# Fitting a minibinder to a DUF3795 domain-containing protein

The binder covers a surface of its target, a DUF3795 domain-containing protein, where a loop rich in glycine, proline and cysteine runs between helices bearing both nonpolar and charged side chains.

Target sequence: MYDGEIMKDLKLVTYCGLYCDLCAQRGRIPHQANVLRESMVKEGYEFWGKEIPGFNEFWNLLNNLCDPEKACPGCRQGGGPPFCSIRKCARERKVDICIFCEDYPCNRILAIAKGYPTLIADGKRMQEIGIKAWIQEQKERVKTGFAYADIRCHPYEVPGE

Starting binder, with 72 residues and three helices: GLRERARELYRRIVEYLLENPDRNIAESPEEEEEQELEREYDELIYEEGDEEVFEILFFGLFFFYNFTIRNQ

The two are predicted to dock like this:
């Protein structure tokens, strides 16, 4: 008999071994946006702000960031990157998480580990303690404020060389 | 060079996504143009690319797709 919360958490473990709530767009930014929104509502921005050029566009964007239904739902649930050969391969091989594939870590995993430096170590930890205990560890990382963005290359800096 | 190829591919994919907002290419790229874009993406990301190519294509496209397309 599975707890309903445990089943939801399992959907947040990606094919490649990430935990979706450690993505800042899902597990950090919506909270920060809500805190800002609450302060701005208390300052009267919903009333006074309509007189500020650009406010409506800004306010709509802020509300979208706050909305959990507009956050990435995870690669198992229709979200994630637009092209993901790892998800495709895992589905074809019927491997639920790549750490359990006999070829792990494959070239695809090694490539994305460049952007997620703890990916392989986190996956080996999952093998060691089991997925339920691993999820609890990831939830604790979320509570302490960690996000994958803290340790990966910044996606918007592209030097000329 | 490789970074310029990645930036050019990013722009081509972004343009395609803006022109085809109802296409869910994350799950099943079915059109010939989508399949060609996927092939170029895979080559750059998994076979030729370095950290910068990964940031341009993977994180850049992840952000654009999830922030822009899915919120339209």
């Amino acid at each position: 008999m599975y707890d309903g919360e445990i089943m939801k958490d399992l959907k947040l473990v990606t094919y490649c071994g990430l935990y979706c709530d450690l993505c800042a767009q899902r597990g950090r930014i919506p909270h920060q946006a809500n805190v800002l929104r609450e302060s701005m509502v208390k300052e009267g921005y919903e009333f006074w702000g309509k007189e500020i050029p650009g406010f409506n566009e800004f306010w709509n964007l802020l509300n979208n960031l706050c909305d959990p239904e507009k956050a990435c739902p995870g690669c198992r649930q229709g979200g994630g990157p637009p092209f993901c050969s790892i998800r495709k391969c895992a589905r074809e091989r019927k491997v639920d998480i790549c750490i359990f594939c006999e070829d792990y870590p494959c070239n695809r995993i090694l490539a994305i580990a460049k952007g997620y430096p703890t990916l392989i170590a986190d996956g080996k930890r999952m093998q060691e303690i089991g997925i339920k205990a691993w999820i609890q560890e990831q939830k604790e990382r979320v509570k302490t404020g960690f996000a994958y963005a803290d340790i990966r290359c910044h996606p918007y800096e592209v030097p000329g060389e | 060079g490789l970074r310029e190829r990645a930036r050019e591919l990013y722009r081509r994919i972004v343009e395609y996504l803006l022109e085809n907002p109802d296409r869910n290419i994350a799950e099943s790229p079915e059109e010939e143009e989508e399949q060609e874009l996927e092939r170029e993406y895979d080559e750059l990301i998994y076979e030729e690319g370095d950290e910068e190519v990964f940031e341009i294509l993977f994180f850049g496209l992840f952000f654009f797709y999830n922030f822009t397309i899915r919120n339209q």

All structures and binding effects here are computed rather than measured. Each variant makes swaps in the baseline, the best binder so far.

## Asp42 to Asn, Phe59 to Leu, Phe67 to Arg

On binder helix 2, Asp42 hydrogen-bonds to target Ser85. On helix 3, Phe59 contacts target Gly115, Tyr116 and Arg152, and Phe67 meets target Leu61 and Leu65. What do these swaps do?

Result: Predicted binding is improved, making this the baseline. Asn42 keeps its bond, Leu59 retains only Arg152, and Arg67 hydrogen-bonds to target Gln25, Asn64 and Lys70. That polar network may outweigh the lost aromatic packing.

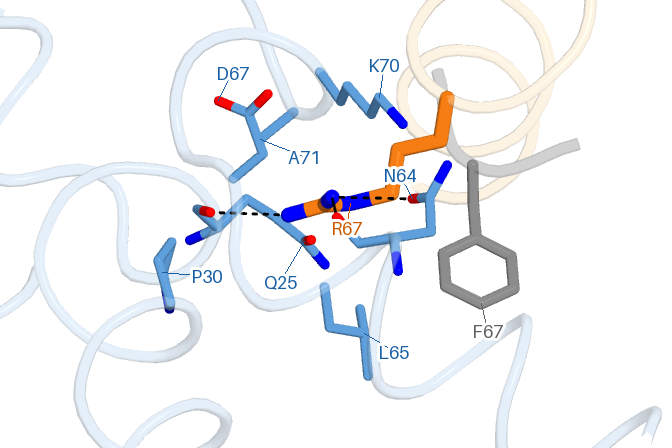
Phe67 to Arg near target Gln25, Asn64 and Lys70, with the old side chain gray, the new orange and target residues blue. These views use one predicted model apiece and draw its polar contacts as dashes; the text counts only contacts that most of the models share.

## Glu38 to Ser, Leu59 to Tyr, Arg67 to Gly

Glu38 on helix 2 rests against target Phe83, Leu59 meets target Arg152, and Arg67 holds its network. How do their replacements fare?

Result: This is a poorer predicted binder. Tyr59 adds target Tyr116, but Gly67 loses the network, probably the greater effect.

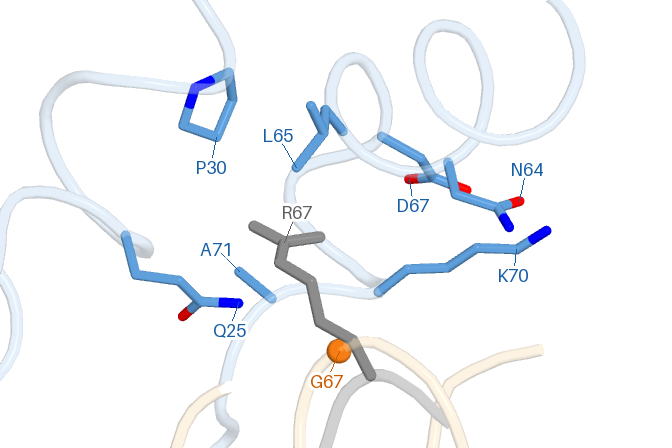
Arg67 to Gly near target Asn64 and Lys70.

## Tyr41 to Glu, Tyr46 to Asp, Asn66 to Val

On helix 2, Tyr41 contacts target Phe83, and Tyr46 target Ser85, Arg108 and Ala111. Asn66 on helix 3 hydrogen-bonds to the target's Gly80 backbone. Do two acids and a valine suit these sites?

Result: Predicted binding is sharply reduced, and no reliable pose emerges. Losing the ring at 41 and the amide at 66 may both matter.

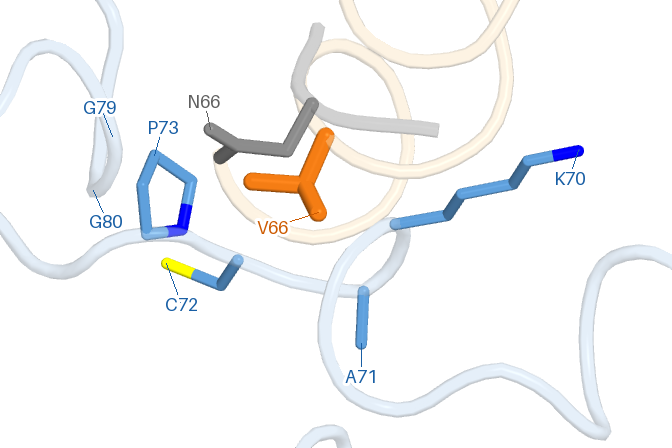
Asn66 to Val near target Cys72 and Gly80.

## Pro29 to Glu, Tyr46 to Asp, Phe63 to Thr

Pro29 in the binder's loop grazes target Phe83, while Phe63 on helix 3 brushes target Gln25, Leu61 and Leu65. What if they change along with Tyr46?

Result: Predicted binding is essentially unchanged, so the baseline stays. Asp46 loses most packing, while Thr63 hydrogen-bonds to target Gln25. Asp46 alone therefore seems unlikely to explain the previous drop.

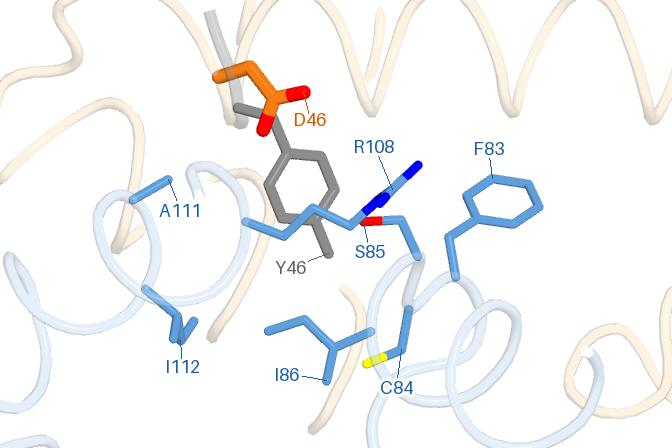
Tyr46 to Asp near target Ser85, Arg108 and Ala111.

## Pro29 to Phe, Tyr41 to Phe, Glu55 to Phe

Pro29 and Tyr41 border target Phe83, and Glu55 on helix 3 hydrogen-bonds to target His154. What do three phenylalanines bring?

Result: The calculation shows little difference, and the baseline stands. Phe29 contacts target Phe83 and Lys88, Phe41 keeps Phe83, and Phe55 trades its bond for wider packing. Gains and losses may cancel.

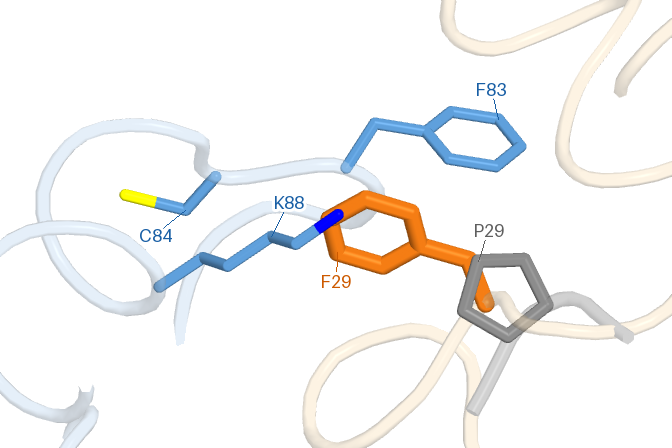
Pro29 to Phe near target Phe83 and Lys88.

## Leu37 to His, Tyr41 to His, Phe62 to Val

Leu37 and Tyr41 on helix 2 flank target Phe83. Phe62 on helix 3 covers target Gln25, Cys72, Gly80 and Pro81. How does the interface respond?

Result: The variant is strongly disfavored by the calculation, and its placement is uncertain. Polar histidines may be poor partners for the target's phenyl ring.

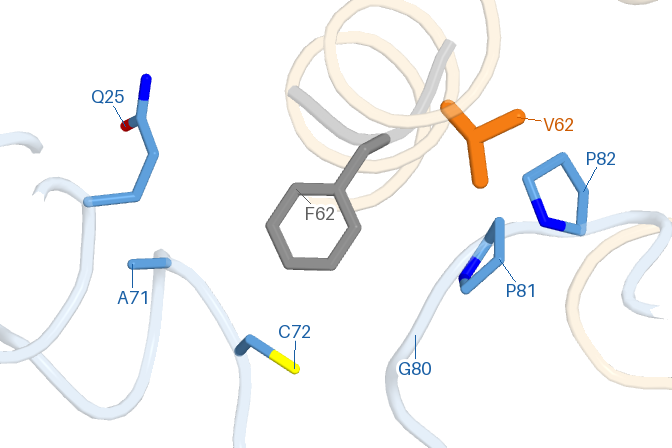
Phe62 to Val, laid onto the baseline's pose, near target Gly80 and Pro81.

## Phe62 to Ser

Suppose only Phe62 changes, putting a small polar side chain beside target Gly80 and Pro81. What follows?

Result: This better predicted binder becomes the baseline. Ser62 only skims the target, but binder Tyr41 gains a hydrogen bond to the target's Phe83 backbone, and Leu59's backbone gains one to target Gln25. Less bulk may let neighbors settle differently.

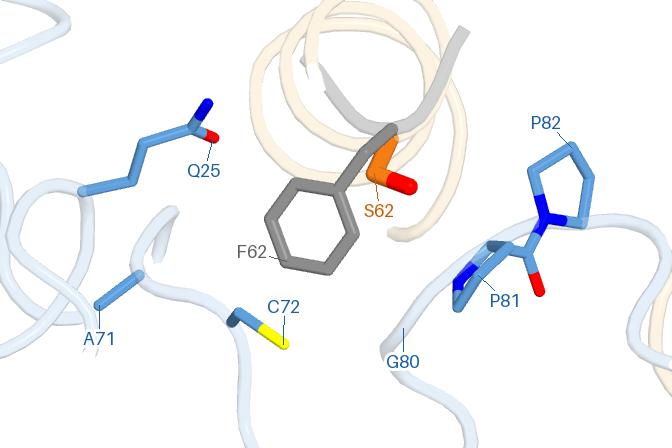
Phe62 to Ser near target Gln25, Gly80 and Pro81.

## Tyr46 to Val, Ser62 to Phe, Asn71 to Thr

Tyr46 now contacts target Ile86 and Arg108, Ser62 touches little, and Asn71, ending helix 3, bonds to the target's Glu69 backbone. How does phenylalanine do in this company?

Result: Predicted binding is about unchanged, and the baseline is kept. Phe62 regains its packing, Val46 meets target Ala111, and Thr71 bonds to target Lys70. Their effects cannot be separated.

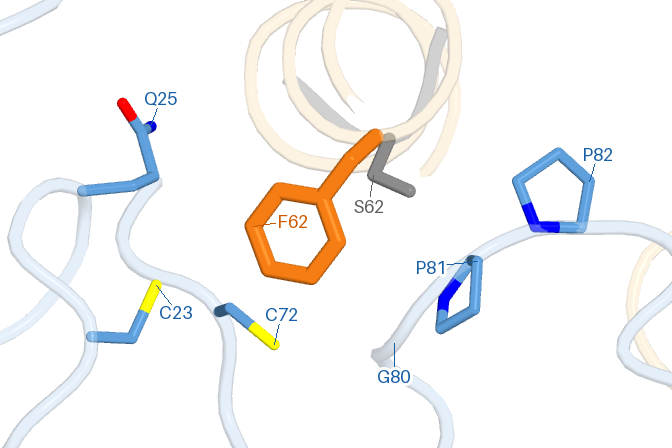
Ser62 to Phe near target Cys23, Cys72 and Pro81.

## Leu37 to Glu, Asn66 to Gln, Arg67 to Trp

Leu37 lies against target Phe83, Asn66 bonds to target Gly80, and Arg67 to target Asn64 and Asp67. Will these swaps help or hurt?

Result: They are expected to hurt. Glu37 scarcely reaches Phe83, Gln66 bonds to target Lys70 instead, and Trp67 packs without hydrogen bonds. Any of these could contribute.

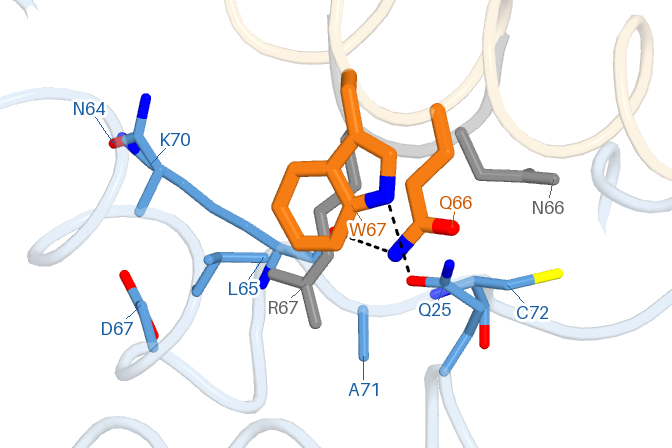
Arg67 to Trp and Asn66 to Gln near target Asn64, Lys70 and Cys72.

## Glu27 to Phe, Phe58 to His, Thr68 to Ile

Loop residue Glu27 forms a salt bridge with target Arg91. On helix 3, Phe58 contacts target Pro81 and Tyr116, while Thr68 has no steady partner. What does this exchange yield?

Result: The calculation favors it, giving a new baseline. Phe27 spreads over target Gln77, Gly78, Arg87 and Arg91, His58 adds a hydrogen bond to Tyr116, and Ile68 grazes target Asn64. The packing and new bond plausibly repay the lost bridge.

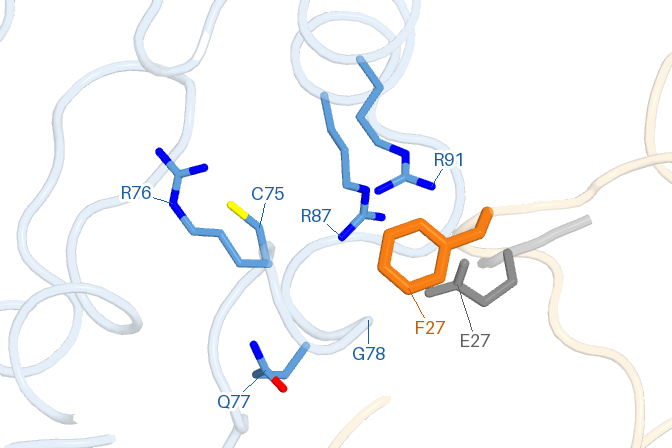
Glu27 to Phe near target Gln77, Gly78 and Arg91.

## Asn66 to Glu

Asn66 nestles against target Cys72 and Gly79 and bonds to the Gly80 backbone. How does a longer, charged side chain compare?

Result: Predicted binding is greatly reduced. Glu66 keeps those contacts, so they do not explain it. Partly burying a charge may be costly, and binder Leu59 and Arg67 each lose a backbone hydrogen bond.

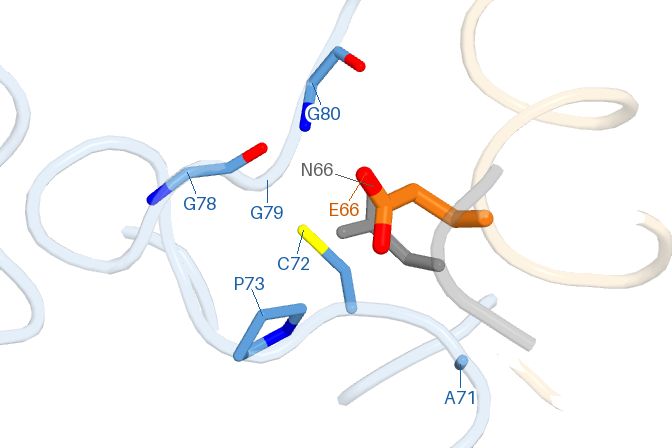
Asn66 to Glu near target Cys72, Gly79 and Gly80.

## Leu37 to Glu, Ser62 to Leu, Arg70 to Tyr

Leu37 contacts target Phe83. Along helix 3, Ser62 skims target Gln25, Gly80 and Pro81, and Arg70 brushes target Pro73, Gln77 and Gly78. What happens when all three change?

Result: This is a much poorer predicted binder. Leu62 packs against Gly80 and Pro81, Tyr70 remains peripheral, and Glu37 again loosens from Phe83. Charge at 37 and bulk at 62 are both suspects.

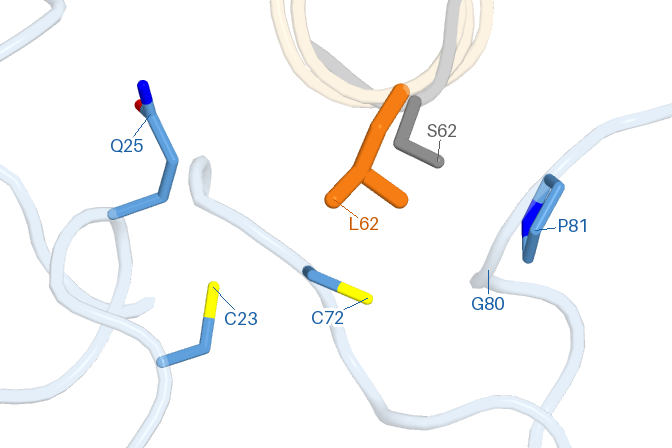
Ser62 to Leu near target Gly80 and Pro81.

## Tyr10 to Phe, Pro29 to Ile, Glu38 to Lys

Tyr10 on helix 1 has no steady target contact, Pro29 grazes target Phe83, and Glu38 pairs with target Lys88. Which way does the prediction move?

Result: Predicted binding is improved, and all three swaps enter the baseline. Lys38 contacts target Phe83 and Ser85 but sits near Lys88's like charge, while Phe10 and Ile29 make no lasting contact. The contacts leave this gain unexplained.

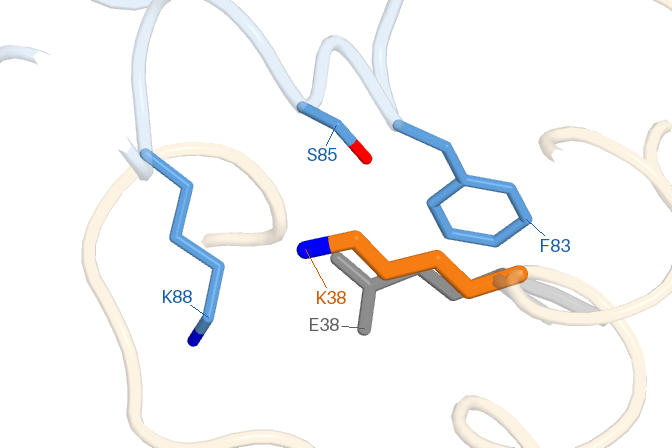
Glu38 to Lys near target Phe83, Ser85 and Lys88.

## Leu17 to Phe, Glu51 to Trp, Glu55 to Asp

Leu17 on helix 1 just reaches target Pro82. On helix 3, Glu51 contacts target Pro155, and Glu55 bonds to target His154. What do two rings and a shorter acid offer?

Result: Together they are expected to hurt. Phe17 covers target Pro82 and Phe83, Trp51 packs more widely, and Asp55 keeps its bond. Binder His58 loses target Pro81, suggesting a disturbed fit.

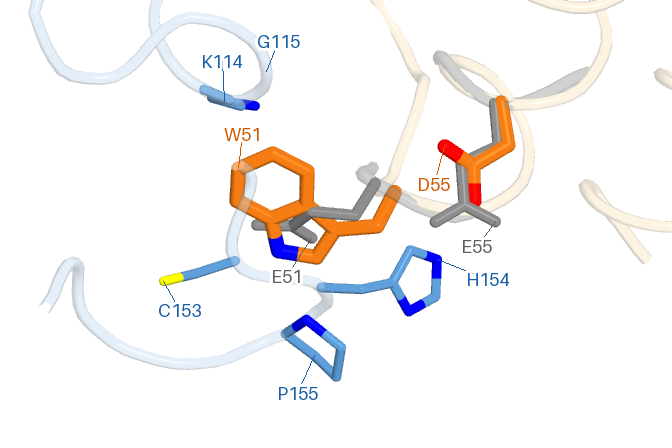
Glu51 to Trp and Glu55 to Asp near target His154 and Pro155.

## Arg7 to Glu, Phe27 to Trp, Lys38 to Glu

Arg7 on helix 1 lacks a steady partner, Phe27 covers target Gln77, Gly78 and Arg91, and Lys38 neighbors target Lys88. How do a larger ring and two charge reversals fare?

Result: The calculation disfavors them, although Glu38 restores its salt bridge. Trp27 trades target Gln77 for Arg76. That shift or the added negative charge may be responsible.

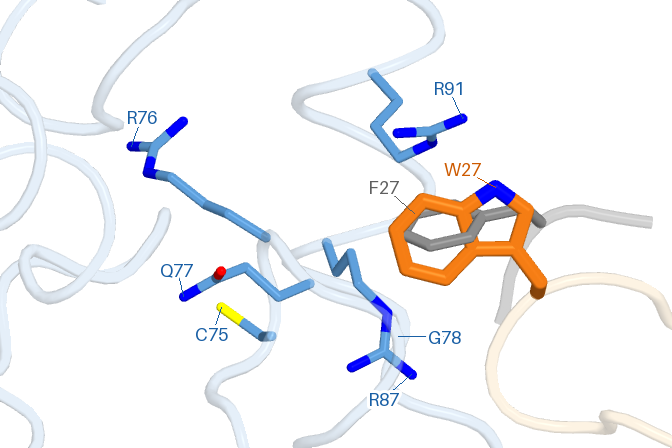
Phe27 to Trp near target Arg76, Gly78 and Arg91.

## Ile13 to Trp, Phe27 to Tyr, Glu52 to Trp

Ile13 on helix 1 contacts target Phe83, Phe27 lies over target Gly78, and Glu52 on helix 3 brushes target Pro155. What comes of enlarging all three?

Result: Predicted binding is steeply reduced. Tyr27 bonds to the target backbone at Cys75 and Arg76, and Trp52 at Pro155. Trp13 contacts Phe83 while binder Leu37 loses it, which suggests crowding.

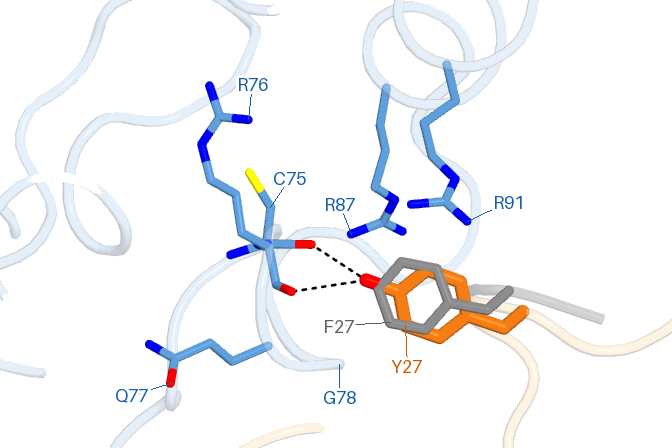
Phe27 to Tyr near target Cys75, Arg76 and Arg91.

## What this target wants from a binder

The best design is a far better predicted binder than the start. It carries Phe10, Phe27, Ile29, Lys38, Asn42, His58, Leu59, Ser62, Arg67 and Ile68.

Final sequence: GLRERARELFRRIVEYLLENPDRNIAFSIEEEEEQELKREYNELIYEEGDEEVFEILHLGLSFFYNRIIRNQ

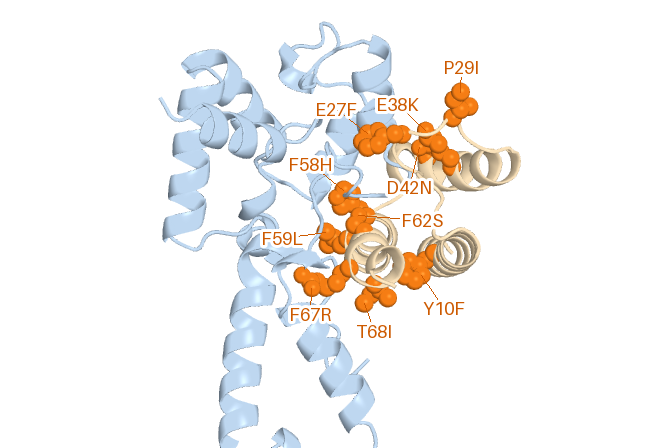
The final complex, with the target pale blue, the binder pale orange and changed side chains as orange spheres.

The predictions favor a nonpolar cradle for target Pro82 and Phe83, built from binder Ile13, Ile25, Leu37, Tyr41, Leu61 and Tyr65. Along helix 3, single swaps give the clearest guidance: neutral asparagine over glutamate at 66, and small serine over phenylalanine at 62.

Combined swaps suggest, less directly, a hydrogen-bonding arginine at 67 facing target Asn64, phenylalanine at 27 over target Gly78, and histidine at 58 beside target Tyr116. Binder positions 29 and 46 appear tolerant.

The calculation disfavors variants that put polar side chains at 37 or 41, remove Arg67, or enlarge residues 13, 17 or 27. Extra packing or a restored salt bridge does not by itself ensure improved predicted binding.